User: How does this nanobody sit on its target, a bacterial antitoxin?

Nanobody: QVQLQESGGGLVQAGGSLRLSCAASGSTFTFDVMGWYRQAPGKLRELVAAIASNGFALYADSVKGRFTISRDNAKNTVYLQMNSLKAEDTAVYYCNAQYEAGGREYKYWGQGTQVTVSS

Target: MTTISISQLKMNPSPIIALASDYPIAVENRNKVKAYIVGKQLFEKIISLLEDSLDTKEVKKADFAKGKNFETVARDLGI

Model: Numbering each chain sequentially, binder V33, A52, F56 and L58 cover a hydrophobic patch around target P15, I16, L19 and I25. In CDR3, Q98 and E105 hydrogen-bond to target S21, and K107 forms a salt bridge with target D22. Framework D61 and K64 hold the target's N-terminus. All structures and outcomes here are computed predictions and may not reflect real binding.

User: Would you expect L to V at position 58, with K to R at position 107, to loosen the binder's hold?

Model: No, the predicted hold is about unchanged, so neither is kept. The shorter valine loses target I25 but still reaches T2 and L19, while arginine preserves the salt bridge.

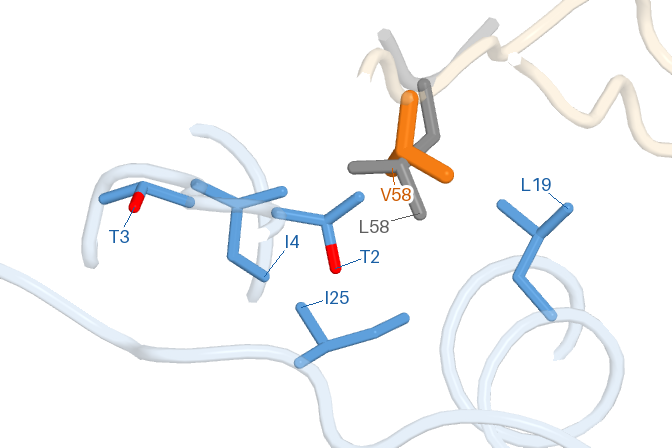
L to V at position 58, old side chain gray and new orange, with target T2, L19 and I25 in blue. Here and below, any dashes link polar atoms that lie close in one sampled model; only those that persist from model to model count as bonds in the text.

User: Would Y to K at position 59 hurt its grip?

Model: No, binding is expected to hold steady, and the starting design stays. Both side chains only graze the target's N-terminus.

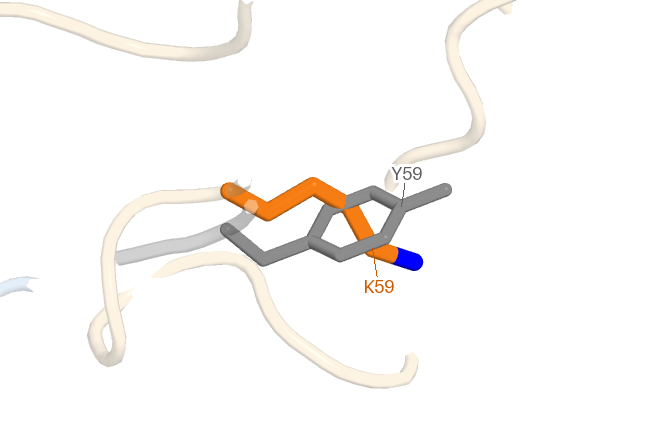
Y to K at position 59, with no target residue near enough to draw.

User: How does K to R at position 107 fare alone?

Model: About equally in the prediction, so it isn't adopted. Either positive side chain can pair with target D22.

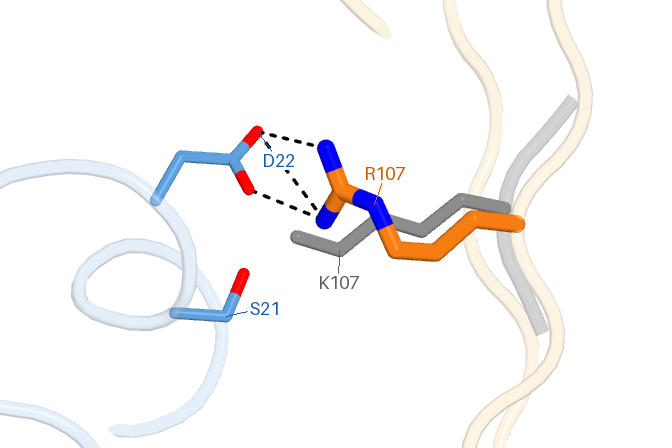
K to R at position 107, with target S21 and D22.

User: L to Y at position 58: gain, loss or wash?

Model: A predicted loss. Leucine nestles against target T2, L19 and I25, whereas the mutant has no reliable placement. Tyrosine may be too bulky there.

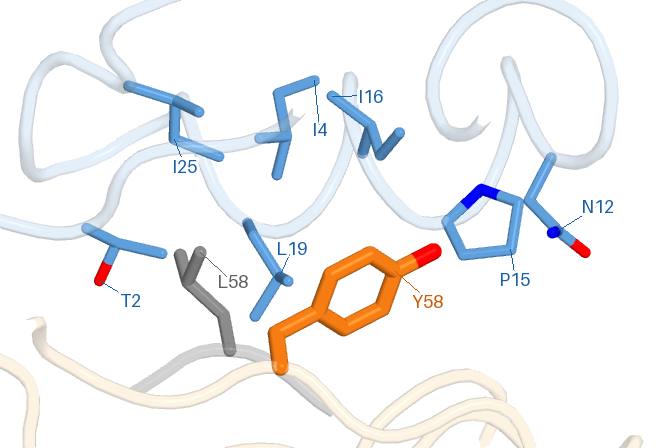
L to Y at position 58, with target T2, L19 and I25.

User: Would E to D at position 105 loosen the hold?

Model: No, the modelled hold is similar, and E105 stays. Aspartate trades a hydrogen bond to target S21 for one to Q41.

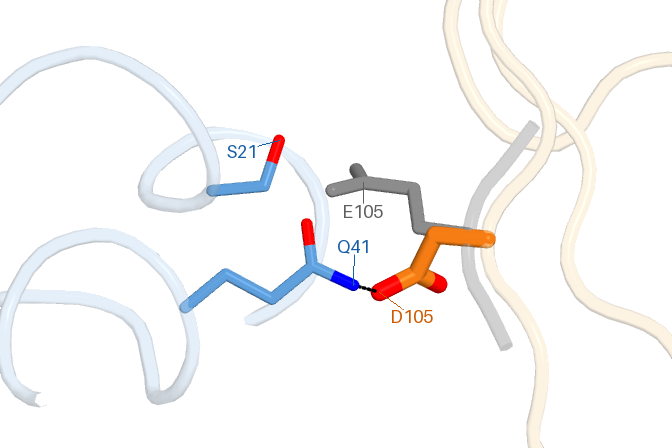
E to D at position 105, with target S21 and Q41.

User: Would N to S at position 54 weaken the grip?

Model: No, predicted binding holds steady, leaving the starting design in place. Serine gives up contact with target P15, which suggests that contact is dispensable.

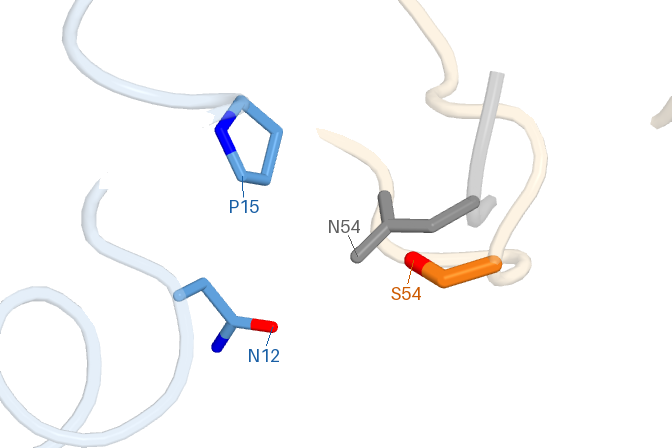
N to S at position 54, with target N12 and P15.

User: How do V to T at position 33, Q to S at position 98 and K to R at position 107 fare together?

Model: Better in the prediction, making this the best design so far. T33 keeps valine's contacts with target A18 and L19. Position 98 loses its hydrogen bond to target S21, but R107 supplies one while keeping the salt bridge. Arginine alone makes little difference, and no single mutation can take the credit.

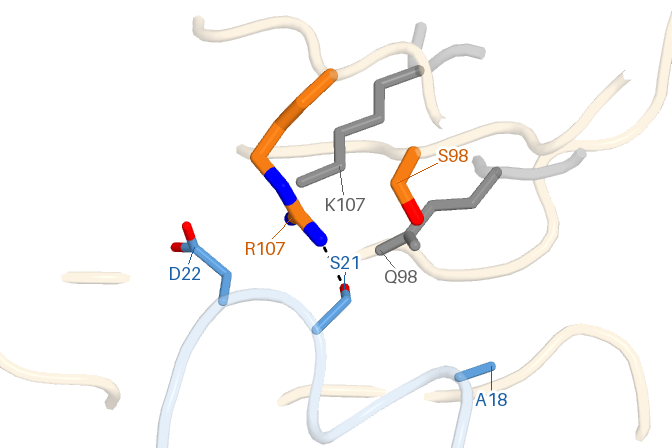
K to R at position 107 and Q to S at position 98, with target S21 and D22.

User: Quick check on E to H at position 105: gain, loss or wash?

Model: A predicted gain, carried forward. Glutamate bonds to target S21, while histidine rests against S21 and Q41 and hydrogen-bonds to D22. Binder T33 and S98 now bond to that aspartate too. Removing a nearby negative charge plausibly makes it easier to surround.

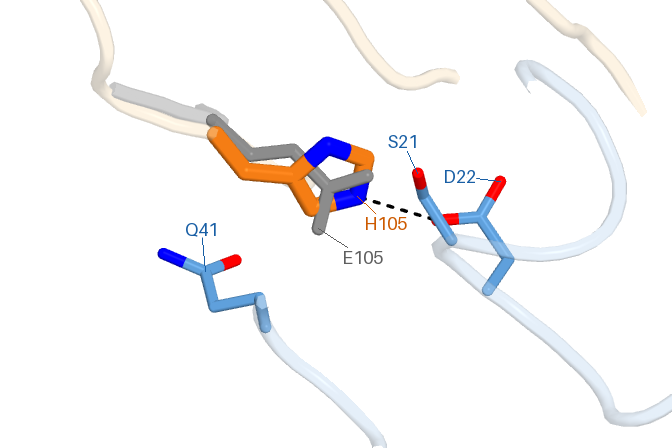
E to H at position 105, old binder overlaid on the new pose, with target S21, D22 and Q41.

User: Would A to M at position 50, I to K at position 51 and F to Y at position 56 loosen the hold?

Model: Yes, the predicted hold loosens sharply. M50 presses on target P15 and L19, K51 makes no lasting contact, and Y56 leaves target I16 and L19 while bonding to Q8. The binder shifts, and T33 loses its bond to target D22. Crowding may contribute, but the mutations' effects can't be separated.

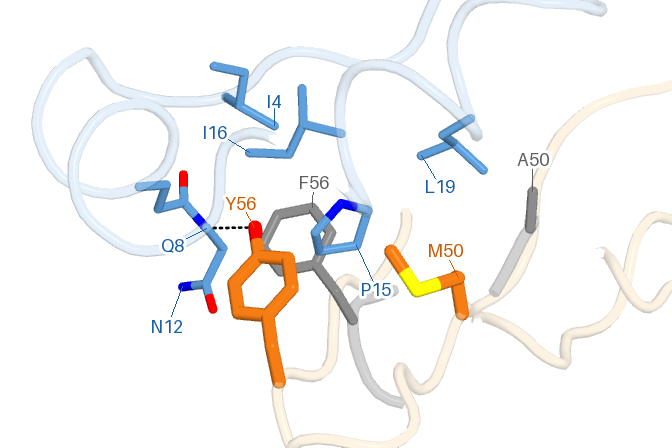
F to Y at position 56 and A to M at position 50, with target Q8, P15 and L19.

User: Would F to L at position 56, L to F at position 58 and R to Q at position 107 hurt the grip?

Model: Yes, binding is expected to weaken greatly. No dependable pose emerges, but the mutations reshape both side chains that lie together over target L19 and remove the charge paired with D22.

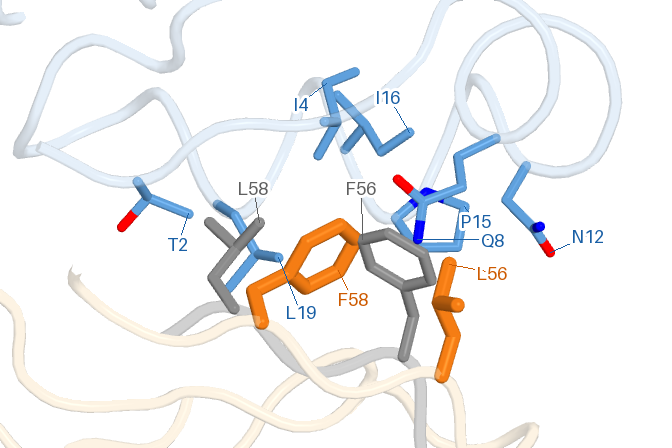
L to F at position 58 and F to L at position 56, with target P15, I16 and L19.

User: How does a mutant with L to F at position 58, S to R at position 98 and R to Y at position 107 fare?

Model: Far worse than the best design so far, by prediction. Its placement is uncertain, so crowding near target L19 and disrupted bonding to D22 are only possible explanations.

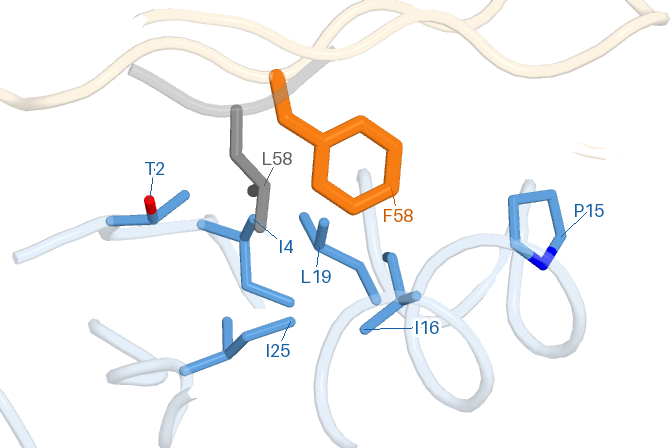
L to F at position 58, with target T2, L19 and I25.

User: F to I at position 56 with Y to W at position 59: gain, loss or wash?

Model: A computed loss. Isoleucine keeps target N12 and I16 but misses P15 and L19, while tryptophan, like tyrosine, only brushes the target. The reduced hydrophobic coverage is the likelier cause, though it isn't isolated.

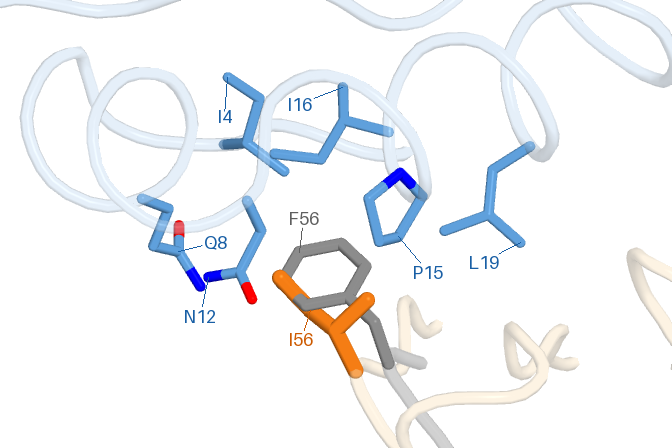
F to I at position 56, with target N12, P15, I16 and L19.

User: Would N to F at position 54 with S to K at position 98 loosen the hold?

Model: Yes, the modelled hold is much looser. N54 touches target P15 and S98 bonds to target D22. Their larger replacements may not fit, but there is no trustworthy pose to confirm that.

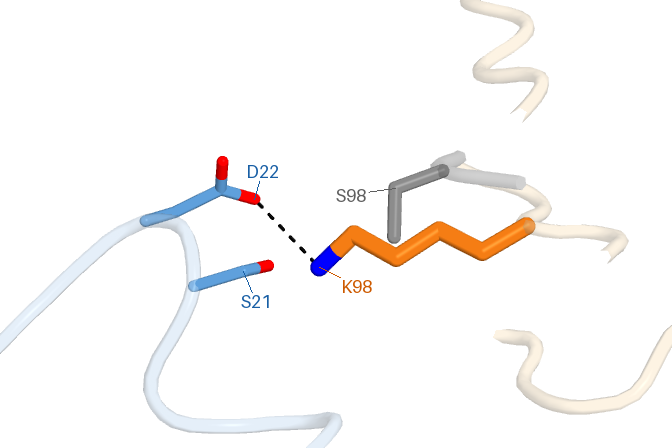
S to K at position 98, with target S21 and D22.

User: Would T to N at position 33 with Y to P at position 59 hurt the grip?

Model: No, they are predicted to improve it, and both are kept. Asparagine retains the contact with target L19 and the bond to D22, adding a hydrogen bond to the A18 backbone. Proline hardly meets the target, but nearby binder D61 gains a bond to the backbone of target T3. Either mutation could be responsible.

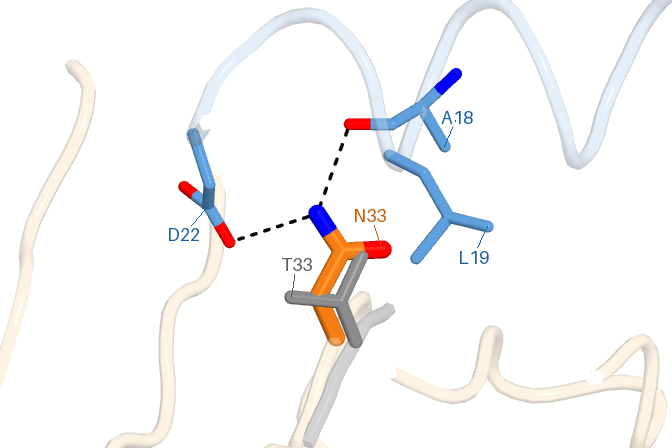
T to N at position 33, with target A18, L19 and D22.

User: How does N to D at position 33 compare with the best design so far?

Model: It is predicted to fare far worse. Aspartate still touches target L19 but loses the bonds to A18 and D22. It matches asparagine in size, so the missing hydrogen-bond donor and repulsion from target D22 are likely causes.

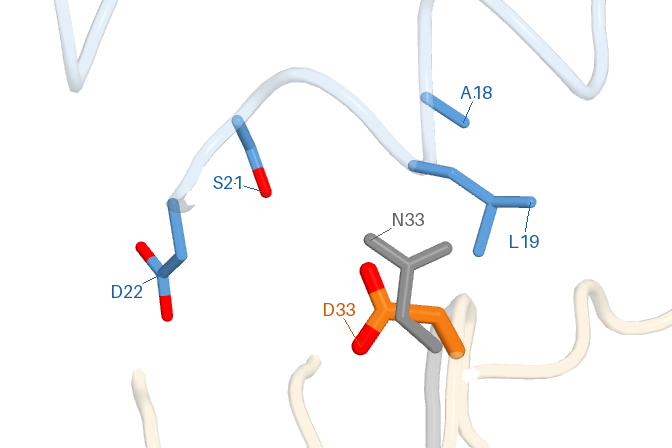
N to D at position 33, with target A18, L19 and D22.

User: S to G at position 98: gain, loss or wash?

Model: A large predicted loss. Glycine lacks the hydroxyl that bonds to target D22, and binder N33 loses its bond there too. These bonds seem to support one another.

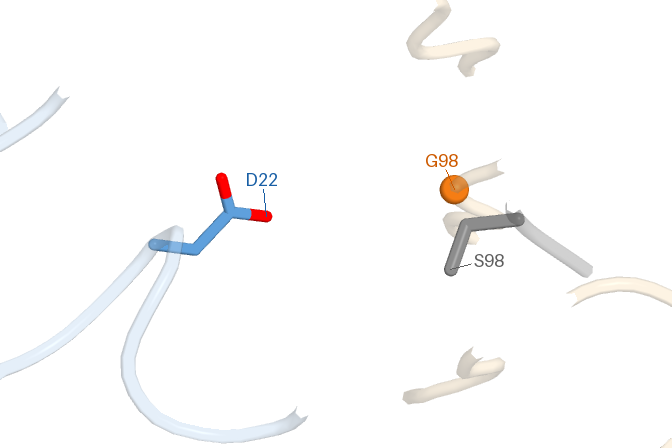
S to G at position 98, with target D22.

User: Would you expect A to K at position 52 to loosen the hold?

Model: Yes, the computed hold loosens greatly. Alanine tucks against target P15 and L19, where a long, charged side chain probably fits poorly. The mutant has no convincing placement.

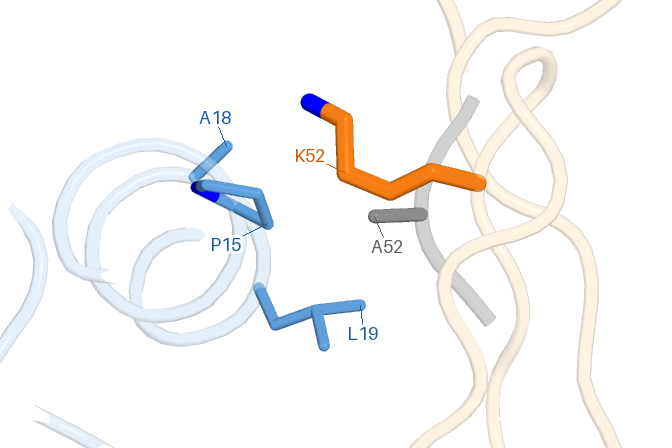
A to K at position 52, with target P15, A18 and L19.

User: Would L to N at position 58, G to T at position 103 and H to G at position 105 hurt the grip?

Model: Yes, predicted binding is far weaker. Beforehand, L58 covers the hydrophobic patch, the G103 backbone bonds to target Q41, and H105 bonds to target D22. With the new pose unresolved, the blame can't be divided.

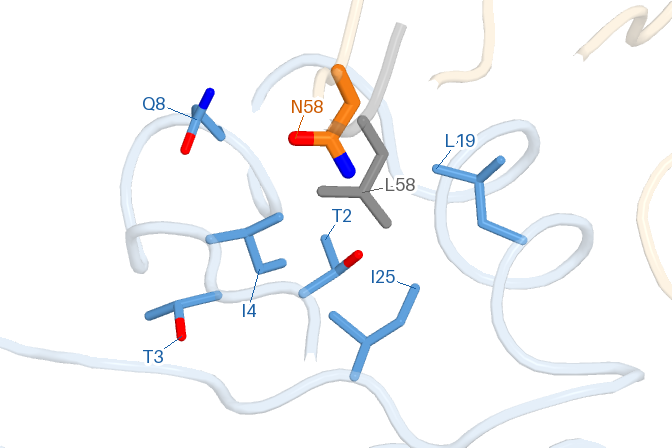
L to N at position 58, with target T2, L19 and I25.

User: Which design comes out best overall?

Model: The one carrying N33, P59, S98, H105 and R107, which is predicted to be far better than the start.

Its sequence: QVQLQESGGGLVQAGGSLRLSCAASGSTFTFDNMGWYRQAPGKLRELVAAIASNGFALPADSVKGRFTISRDNAKNTVYLQMNSLKAEDTAVYYCNASYEAGGRHYRYWGQGTQVTVSS

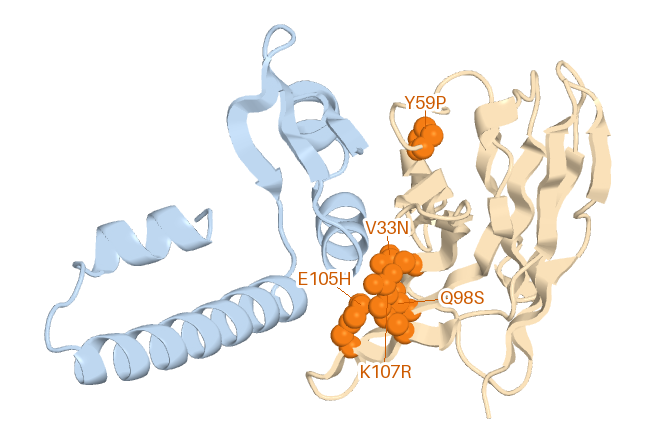
The final complex, target pale blue and binder pale orange, with side chains that differ from the start as orange spheres.

User: What does this target want from a binder?

Model: The predictions favor a well-fitted hydrophobic surface over target P15, I16, L19 and I25, made of a small binder A52, an aromatic F56 and an aliphatic side chain at 58. Around target D22, they favor hydrogen-bond donors at binder positions 33, 98 and 105, plus a positive charge at 107. Framework D61 and K64 hold the target's N-terminus, while binder positions 54 and 59 tolerate some change.

They disfavor a negative charge at 33, lysine at 52, tyrosine at 58 and glycine at 98. Phenylalanine at 58 and long, positive side chains at 98 also look risky, though these appear only alongside other mutations.